# Editing a nanobody against a Paenibacillus DUF1266 protein

The starting design was a 121-residue nanobody (VHH) that set all three CDR loops against a largely helical surface of its target, a DUF1266 domain-containing protein from Paenibacillus.

Starting design: AVQLQASGGGFVQPGGSLRLSCAASGFAVSSSLMGWFRQAPGKEREFVSSIAPAIDRSNYADSVKGRFTISRDNSKNTVYLQMNSLRAEDTATYYCAKRPSDVNFRGWKYWGQGTQVTVSS

Target: MNNLLSSSQLWALAAGDILLHANGFTYANEYAPDEGSCSIDDLKDVLLREWWSIVDEESAYSTLNWLTEEGHRIDFNQLRGILRVMTTKQQDLYIASLQDEYKAINARIVQRYDKLLPESGILAWDLGRAATICYFCAEVGYIPREYAWSYLLNNANQIQQSYRSWTEYGLAYIIGRQFWQKELDDSSTSIHLELIQRQLTDTNCPWSFLPWNSKLKN

This is the structural model for those sequences.
Amino acid sequence: MNNLLSSSQLWALAAGDILLHANGFTYANEYAPDEGSCSIDDLKDVLLREWWSIVDEESAYSTLNWLTEEGHRIDFNQLRGILRVMTTKQQDLYIASLQDEYKAINARIVQRYDKLLPESGILAWDLGRAATICYFCAEVGYIPREYAWSYLLNNANQIQQSYRSWTEYGLAYIIGRQFWQKELDDSSTSIHLELIQRQLTDTNCPWSFLPWNSKLKN
Amino acid sequence: AVQLQASGGGFVQPGGSLRLSCAASGFAVSSSLMGWFRQAPGKEREFVSSIAPAIDRSNYADSVKGRFTISRDNSKNTVYLQMNSLRAEDTATYYCAKRPSDVNFRGWKYWGQGTQVTVSS
Repeated sequence: MNNLLSSSQLWALAAGDILLHANGFTYANEYAPDEGSCSIDDLKDVLLREWWSIVDEESAYSTLNWLTEEGHRIDFNQLRGILRVMTTKQQDLYIASLQDEYKAINARIVQRYDKLLPESGILAWDLGRAATICYFCAEVGYIPREYAWSYLLNNANQIQQSYRSWTEYGLAYIIGRQFWQKELDDSSTSIHLELIQRQLTDTNCPWSFLPWNSKLKN
Repeated sequence: AVQLQASGGGFVQPGGSLRLSCAASGFAVSSSLMGWFRQAPGKEREFVSSIAPAIDRSNYADSVKGRFTISRDNSKNTVYLQMNSLRAEDTATYYCAKRPSDVNFRGWKYWGQGTQVTVSS
């Protein structure tokens, strides 16, 4: 990646900051946690291969396309649609009828957060992760840098149109994480809330100094 | 509490098959990075297979590719290792493992008890 970033490029990378910082990385590719350093081989073998099954250019494109076109939000949106045509009492009965324990938990997550989320729902979870994964795929050489920046800028434009602030975006990301985890208010939720608080308040973090409504250049 | 219980090991002749099971409780296998490892006597524990939580894909050690298949059944919260075309060198204690689902993507933190697989004529 280019060492000198435009404000649009920085905004596009900042959209991935929750996942980036949760894994102890910075944009300088420095590993911040006390538990050790991260090499290009560690990035390839641990994050990309193990967590994401990305091992080459084809799997990188396939994964990035899945995040853009489908993600975990498809199931969230389907449940959201189902619950919205019900009263609260009907929702409770529907959820109680679900034999799949983890689908029932996910329906409870949707029930709790539907009215607190914009229409974009948990898109932040899918597209926030897309930003970080795209960056890492380019850093390890799986995709060309020109493709990566085009993807990141398109991703950033979709995010910016879908939310109204870094705070709204960050909270939607956390709710999406709960939906993926199938667990309300787990211990990791508080860790992610602290990350968002730091990103909003630390003058070195782009969320604190980049306006949400920054003009994103093509 | 996170609990993993591996089972399904046994004695089998070369070329035979076994299916190992890892029953999980306290978390959803569908959103967890789950893996299988093995340890032969006097050797270090080695990676066998894993299944990624972000997209439904699997990874394999070179020594088992084409012979072993990892899978999961989310309704039973269980991960499987189907082992085909077994060889003497596959003899080991097999362990299932889970990574933390939070900010720490390094290291395999949660381990089941092992199940013995013995391949001998």

All structures and binding effects described here were computed, and none was checked by experiment. Residues are numbered sequentially along each chain rather than by an antibody scheme.

The loops converged on target W51 and W52. Binder L33, P53, R99 and F105 surrounded the first tryptophan, while binder A52 and A54 lay against the second. CDR1 also reached target Y102 and W180 through K182, and CDR2 made hydrogen bonds to target R49, S53 and S62. Each trial was built on the best design so far and compared with it.

## 1. F105I

The CDR3 edit F105I was predicted to improve binding. The phenylalanine had rested against target N23, V46 and W51. Isoleucine kept these neighbors, added target F25 and L47, and made a backbone hydrogen bond to target W51. The smaller, branched side chain may have settled more closely into this mostly nonpolar patch. The edit was carried forward.

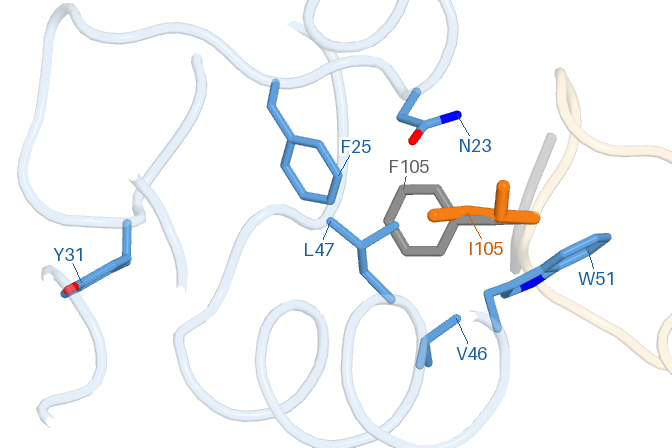
F105I beside target N23, F25, V46, L47 and W51, with the old side chain in gray, the new one in orange and target residues in blue. Throughout, dashed lines are the polar contacts of just the one model drawn; the text counts only contacts that most of the models share.

## 2. P53W

P53W, in CDR2, brought a large predicted loss and was dropped. Proline had nestled against target W51 and W180, whereas the variant could not be placed reliably on the target. A bulky indole probably did not fit there, and losing proline's rigid ring may also have altered the loop.

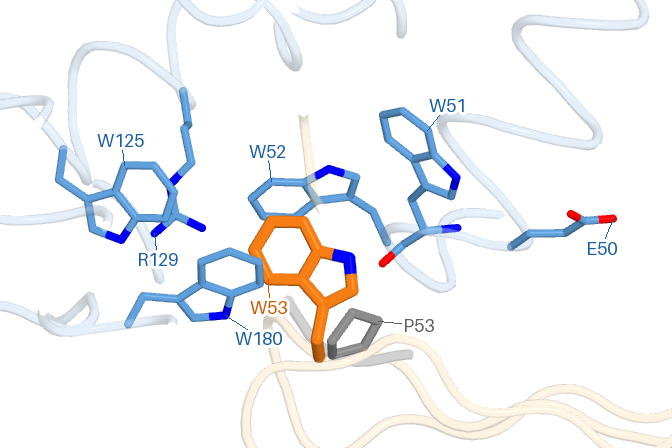
P53W with target W51, W52, R129 and W180.

## 3. S31D and L33R

Together, the CDR1 edits S31D and L33R were predicted to be severely damaging. The serine had touched target W180, and the leucine target E50 and W51. No dependable binding arrangement emerged for the variant. Placing charges against these aromatic rings may have been costly, but neither edit could be blamed individually. Both were discarded.

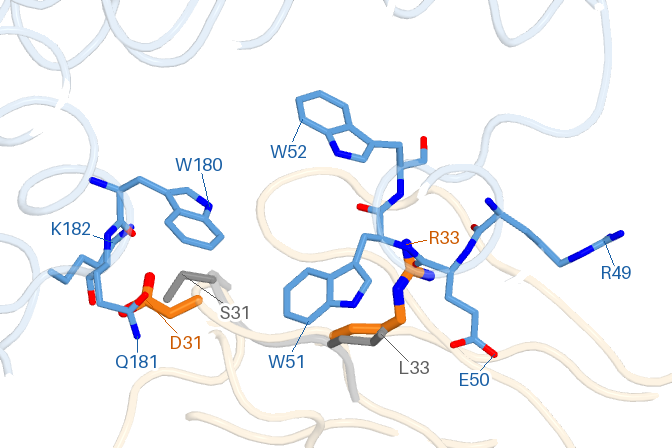
S31D and L33R laid onto the earlier design's pose, near target E50, W51, W180 and Q181.

## 4. A54N

Predicted binding was improved by A54N in CDR2. Alanine had leaned on target W52 and shared a backbone-to-backbone hydrogen bond with target W51. Asparagine stayed against target W52 while its side chain bonded to the target's W51 backbone and R129. An amide can both donate and accept hydrogen bonds, which likely suited these polar partners. N54 joined I105 in the best design so far.

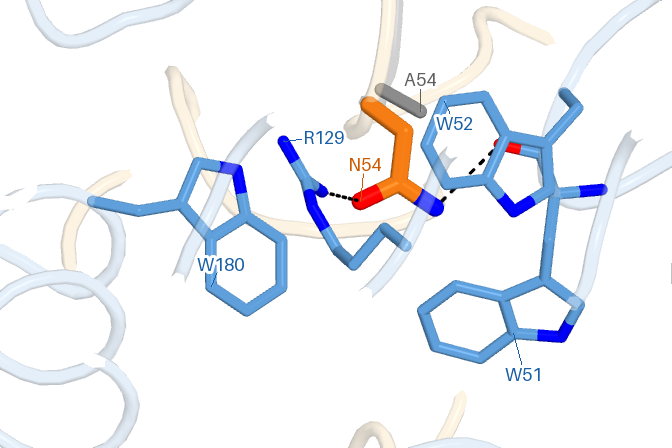
A54N among target W51, W52, R129 and W180.

## 5. W108Y

The predicted effect of W108Y, in CDR3, was negative. Neither aromatic residue made lasting contact with the target, so the contacts did not explain the result. Tryptophan might have helped support the loop's shape, and it was retained.

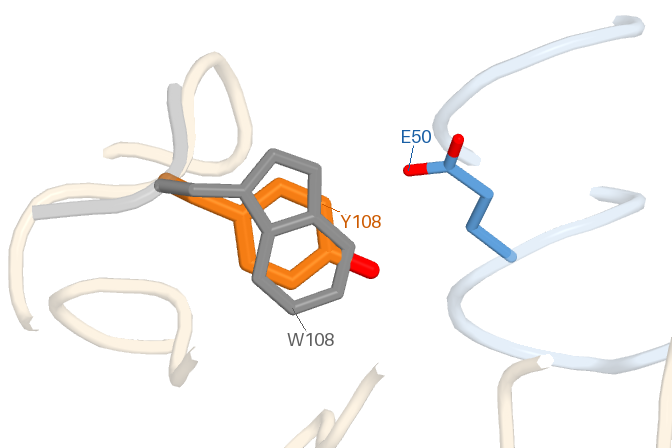
W108Y shown with target E50.

## 6. I105F

I105F, which restored the original CDR3 residue, was predicted to impair binding. Like isoleucine, phenylalanine met target N23, V46, L47 and W51 and kept the backbone hydrogen bond, but it exchanged target F25 for C38. This agreed with trial 1 and suggested that reaching target F25 was part of isoleucine's advantage. I105 stayed.

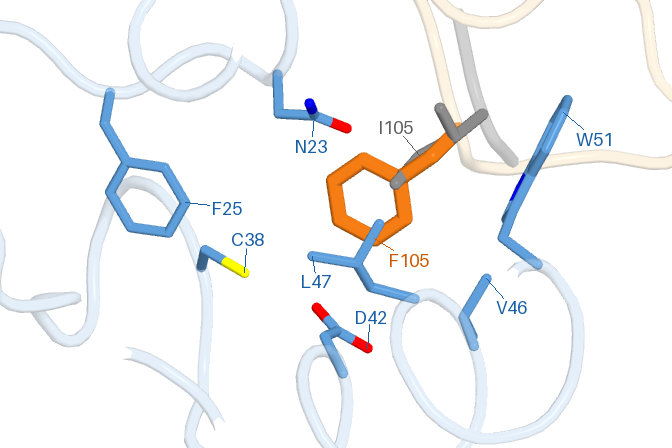
I105F with target N23, F25, C38, V46, L47 and W51.

## 7. R99G and I105F

Combining R99G and I105F in CDR3 gave a large predicted gain, and both were carried forward. Arginine had formed a salt bridge with target E50 and lain against target W51, while glycine had no persistent contact. Phenylalanine again traded target F25 for C38.

This variant differed from that of trial 6 only by R99G, which pointed to glycine as the source of the gain. Removing the long side chain may have let the loops seat better. Consistent with that, the backbone of binder N54 gained hydrogen bonds to target W51 and H72, and binder S31 bonded to the backbone of target W180, although binder R57 lost its bond to target S62.

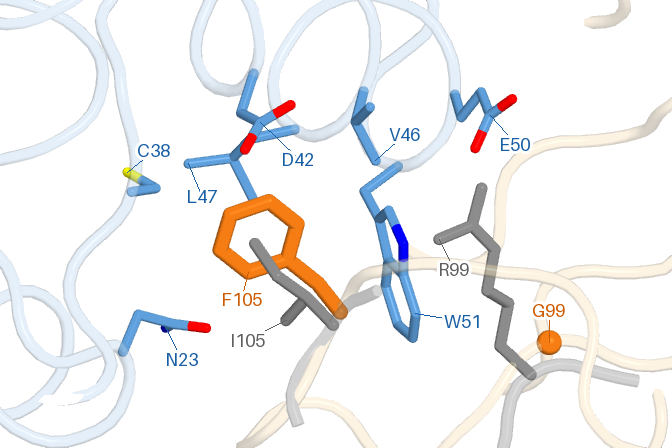
R99G and I105F with target N23, C38, V46, E50 and W51.

## 8. A52M

Predicted binding was sharply reduced by the CDR2 edit A52M. Alanine's methyl group had sat against target W52, and with methionine the nanobody's position became uncertain. The longer side chain probably needed more room than this spot offered, despite being nonpolar. Alanine was kept.

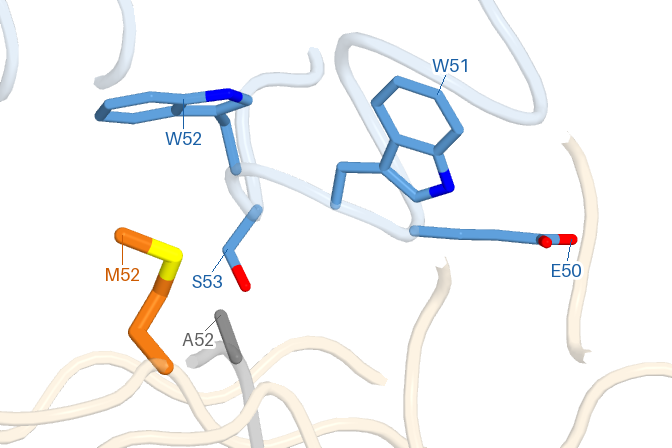
Binder edit A52M near target E50, W51, W52 and S53.

## 9. L33D

L33D, in CDR1, was predicted to be highly damaging and was not adopted. Leucine had covered parts of target E50 and W51. Aspartate gave up that packing and put a negative charge close to the target glutamate, making repulsion a likely contributor. Binder S31 also lost its hydrogen bonds to the target backbone, and binder F105 its bond to target W51.

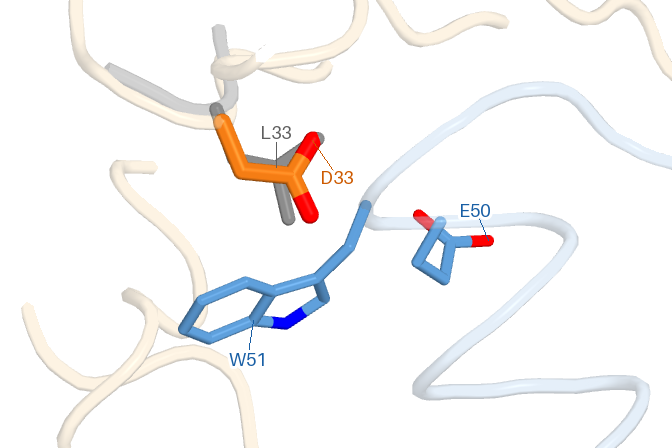
L33D beside target E50 and W51.

## 10. I55V and W108T

Pairing I55V in CDR2 with W108T in CDR3 produced a predicted loss. The shorter valine still met target W52 and W66 but no longer reached target T63. Threonine lost the tryptophan's glancing contact with target E50, and the backbone bond from binder F105 to target W51 disappeared. This trial alone could not separate the edits, and neither was kept.

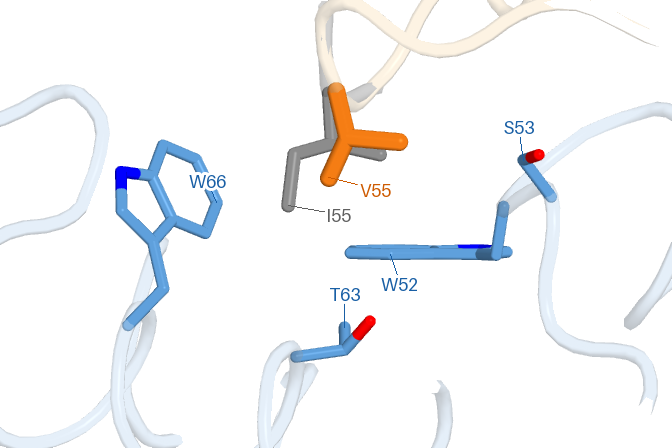
I55V with target W52, S53, T63 and W66.

## 11. P100K

The CDR3 edit P100K was predicted to be tolerated, with little change either way. Proline had rested on target W51, which lysine only grazed, and binder S31 lost its hydrogen bond to target W180. These contacts may have contributed little, or their loss may have been offset. With no clear gain, P100 remained.

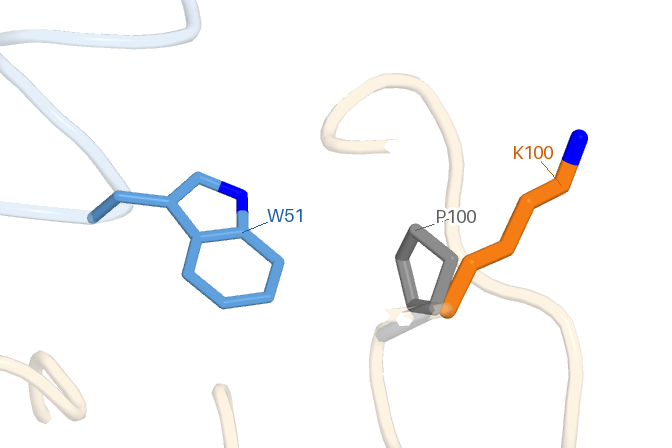
P100K next to target W51.

## 12. I55V

With I55V alone, predicted binding was essentially unchanged. This CDR2 position again held on to target W52 and W66 and let go of target T63, so a smaller branched side chain seemed sufficient against the tryptophans. The result implicated W108T, alone or in combination, in the loss in trial 10. The best design so far kept I55.

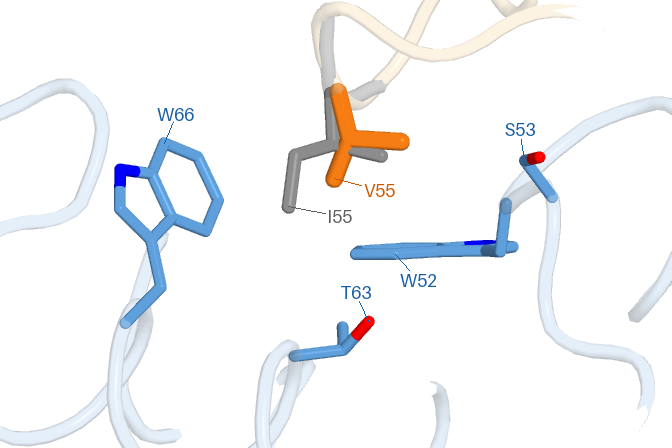
I55V alongside target W52, S53, T63 and W66.

## 13. A28P and N54P

A28P in CDR1 and N54P in CDR2 together had a strongly negative predicted effect. Alanine had contacted target Y102 and K182, while asparagine had hydrogen-bonded to target W51, H72 and R129. The variant had no trustworthy placement. Proline restricts the backbone and lacks an amide hydrogen, so it could have disturbed either loop. Both edits were dropped.

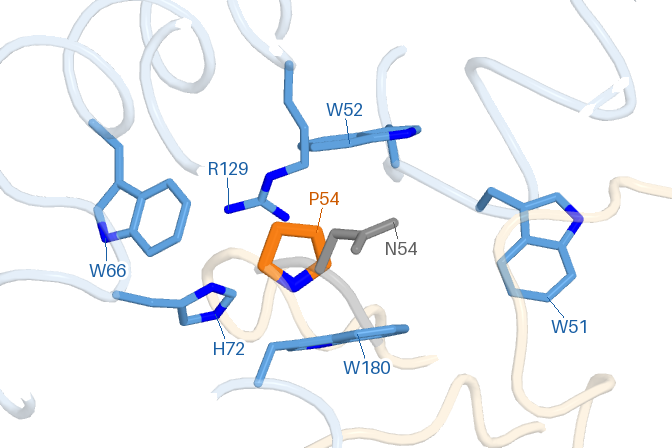
N54P with target W51, W52, H72 and R129.

## 14. A52W

A52W, in CDR2, was predicted to impair binding greatly and was discarded. Alanine had fitted against target W52, but the modeled complex was unreliable with tryptophan in its place. Taken with the methionine result, this suggested a tight limit on size at binder position 52, whether the side chain was flexible or aromatic.

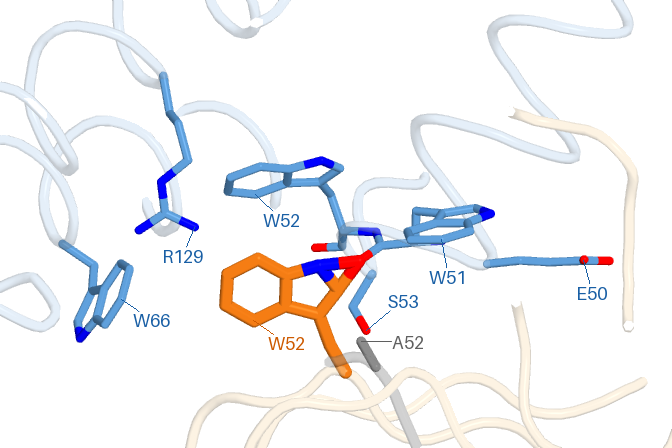
Binder edit A52W among target W51, W52, S53 and W66.

## 15. L33T and N54G

A large predicted loss followed from L33T in CDR1 with N54G in CDR2. Threonine shortened the side chain that had met target E50 and W51, and glycine removed the amide that had bonded to target W51 and R129. How the variant would sit was unclear. Lost packing, lost hydrogen bonds or a looser loop could each have contributed, and neither edit was retained.

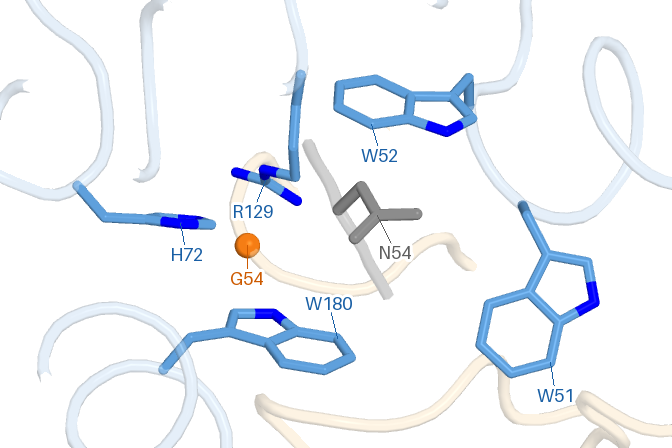
N54G laid onto the earlier design's pose, with target W51, W52, H72 and R129.

## 16. N54P

On its own, N54P was predicted to be very damaging. No convincing complex was obtained. Proline could not supply asparagine's side-chain bonds to target W51 and R129, and it may have bent CDR2 away from its backbone partners too. This edit was enough to account for trial 13, leaving the effect of A28P unknown. N54 stayed.

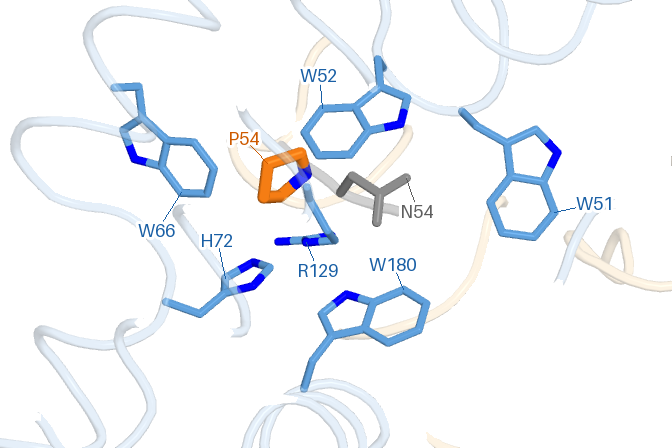
N54P superimposed on the earlier design's pose, near target W51, W52, H72 and R129.

## 17. S31A and A52Y

Predicted binding fell steeply with S31A in CDR1 and A52Y in CDR2. The first removed the hydroxyl that had bonded to the backbone of target W180 and Q181, and the second put a large ring where alanine had met target W52. The variant's placement was doubtful. Crowding would fit the other edits at binder position 52, but a cost from S31A could not be excluded. Both were set aside.

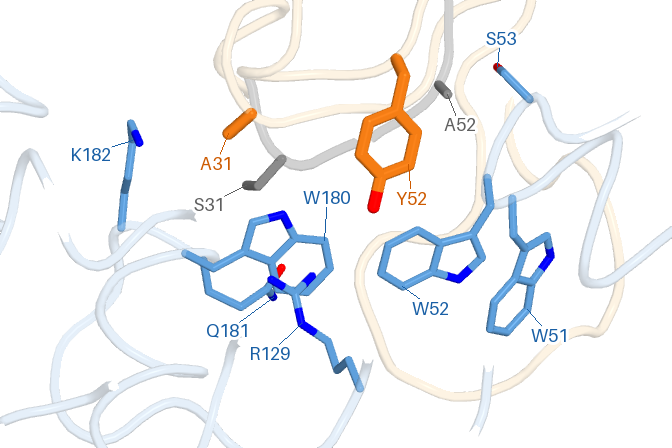
Binder edits S31A and A52Y with target W51, W52, W180 and Q181.

## 18. P100Y and R106H

The CDR3 pair P100Y and R106H was predicted to impair binding. Tyrosine lost proline's contact with target W51. Histidine replaced arginine's salt bridge to target D42 with a hydrogen bond, bonded to the backbone of target S37 and touched target C38 and V46. Since histidine is mostly neutral, weaker charge attraction was a plausible cause, though the edits were not separated. Neither was carried forward.

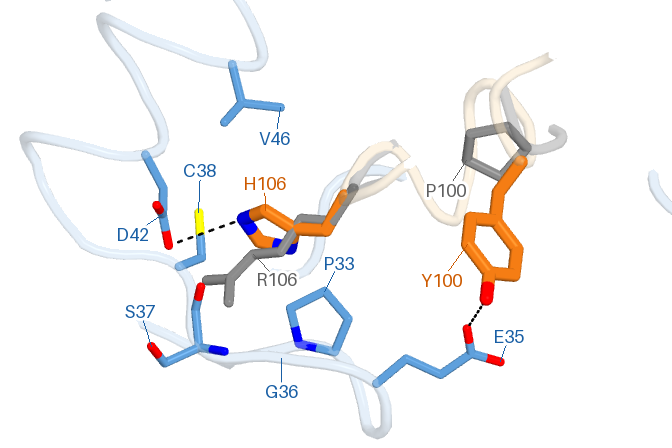
P100Y and R106H with target S37, C38, D42 and V46.

## The final design

The best design overall came from trial 7. It differed from the start by A54N and R99G, with position 105 back at phenylalanine. Its predicted binding was greatly improved over the starting design, and its interface was modeled with confidence.

Final sequence: AVQLQASGGGFVQPGGSLRLSCAASGFAVSSSLMGWFRQAPGKEREFVSSIAPNIDRSNYADSVKGRFTISRDNSKNTVYLQMNSLRAEDTATYYCAKGPSDVNFRGWKYWGQGTQVTVSS

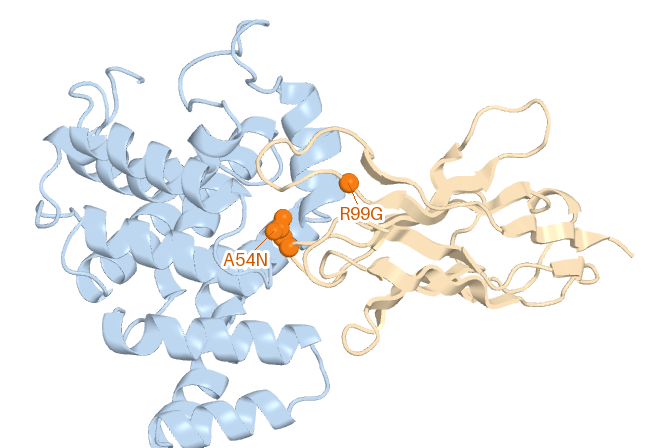
The whole final complex, with the target in pale blue, the binder in pale orange and side chains that differ from the start as orange spheres.

## What this target wants from a binder

The predictions favored a close fit around target W51 and W52. On the binder, that meant nonpolar leucine at 33, small alanine at 52, compact proline at 53, and asparagine at 54 to bond with the target's W51 backbone and R129. Either isoleucine or valine served at 55. Glycine was preferred to arginine at 99, even at the price of a salt bridge.

Binder position 105 suited a hydrophobic side chain against target V46, L47 and W51. Isoleucine was favored over phenylalanine alongside binder R99 but was never tried with G99. Binder S31 bonded to the backbone of target W180 and Q181, and binder R106 paired with target D42, though neither was edited alone. Binder W108 appeared worth keeping despite scant contact.

The predictions argued against bulky side chains at binder positions 52 and 53, proline at 54, and a negative charge at 33 facing target E50.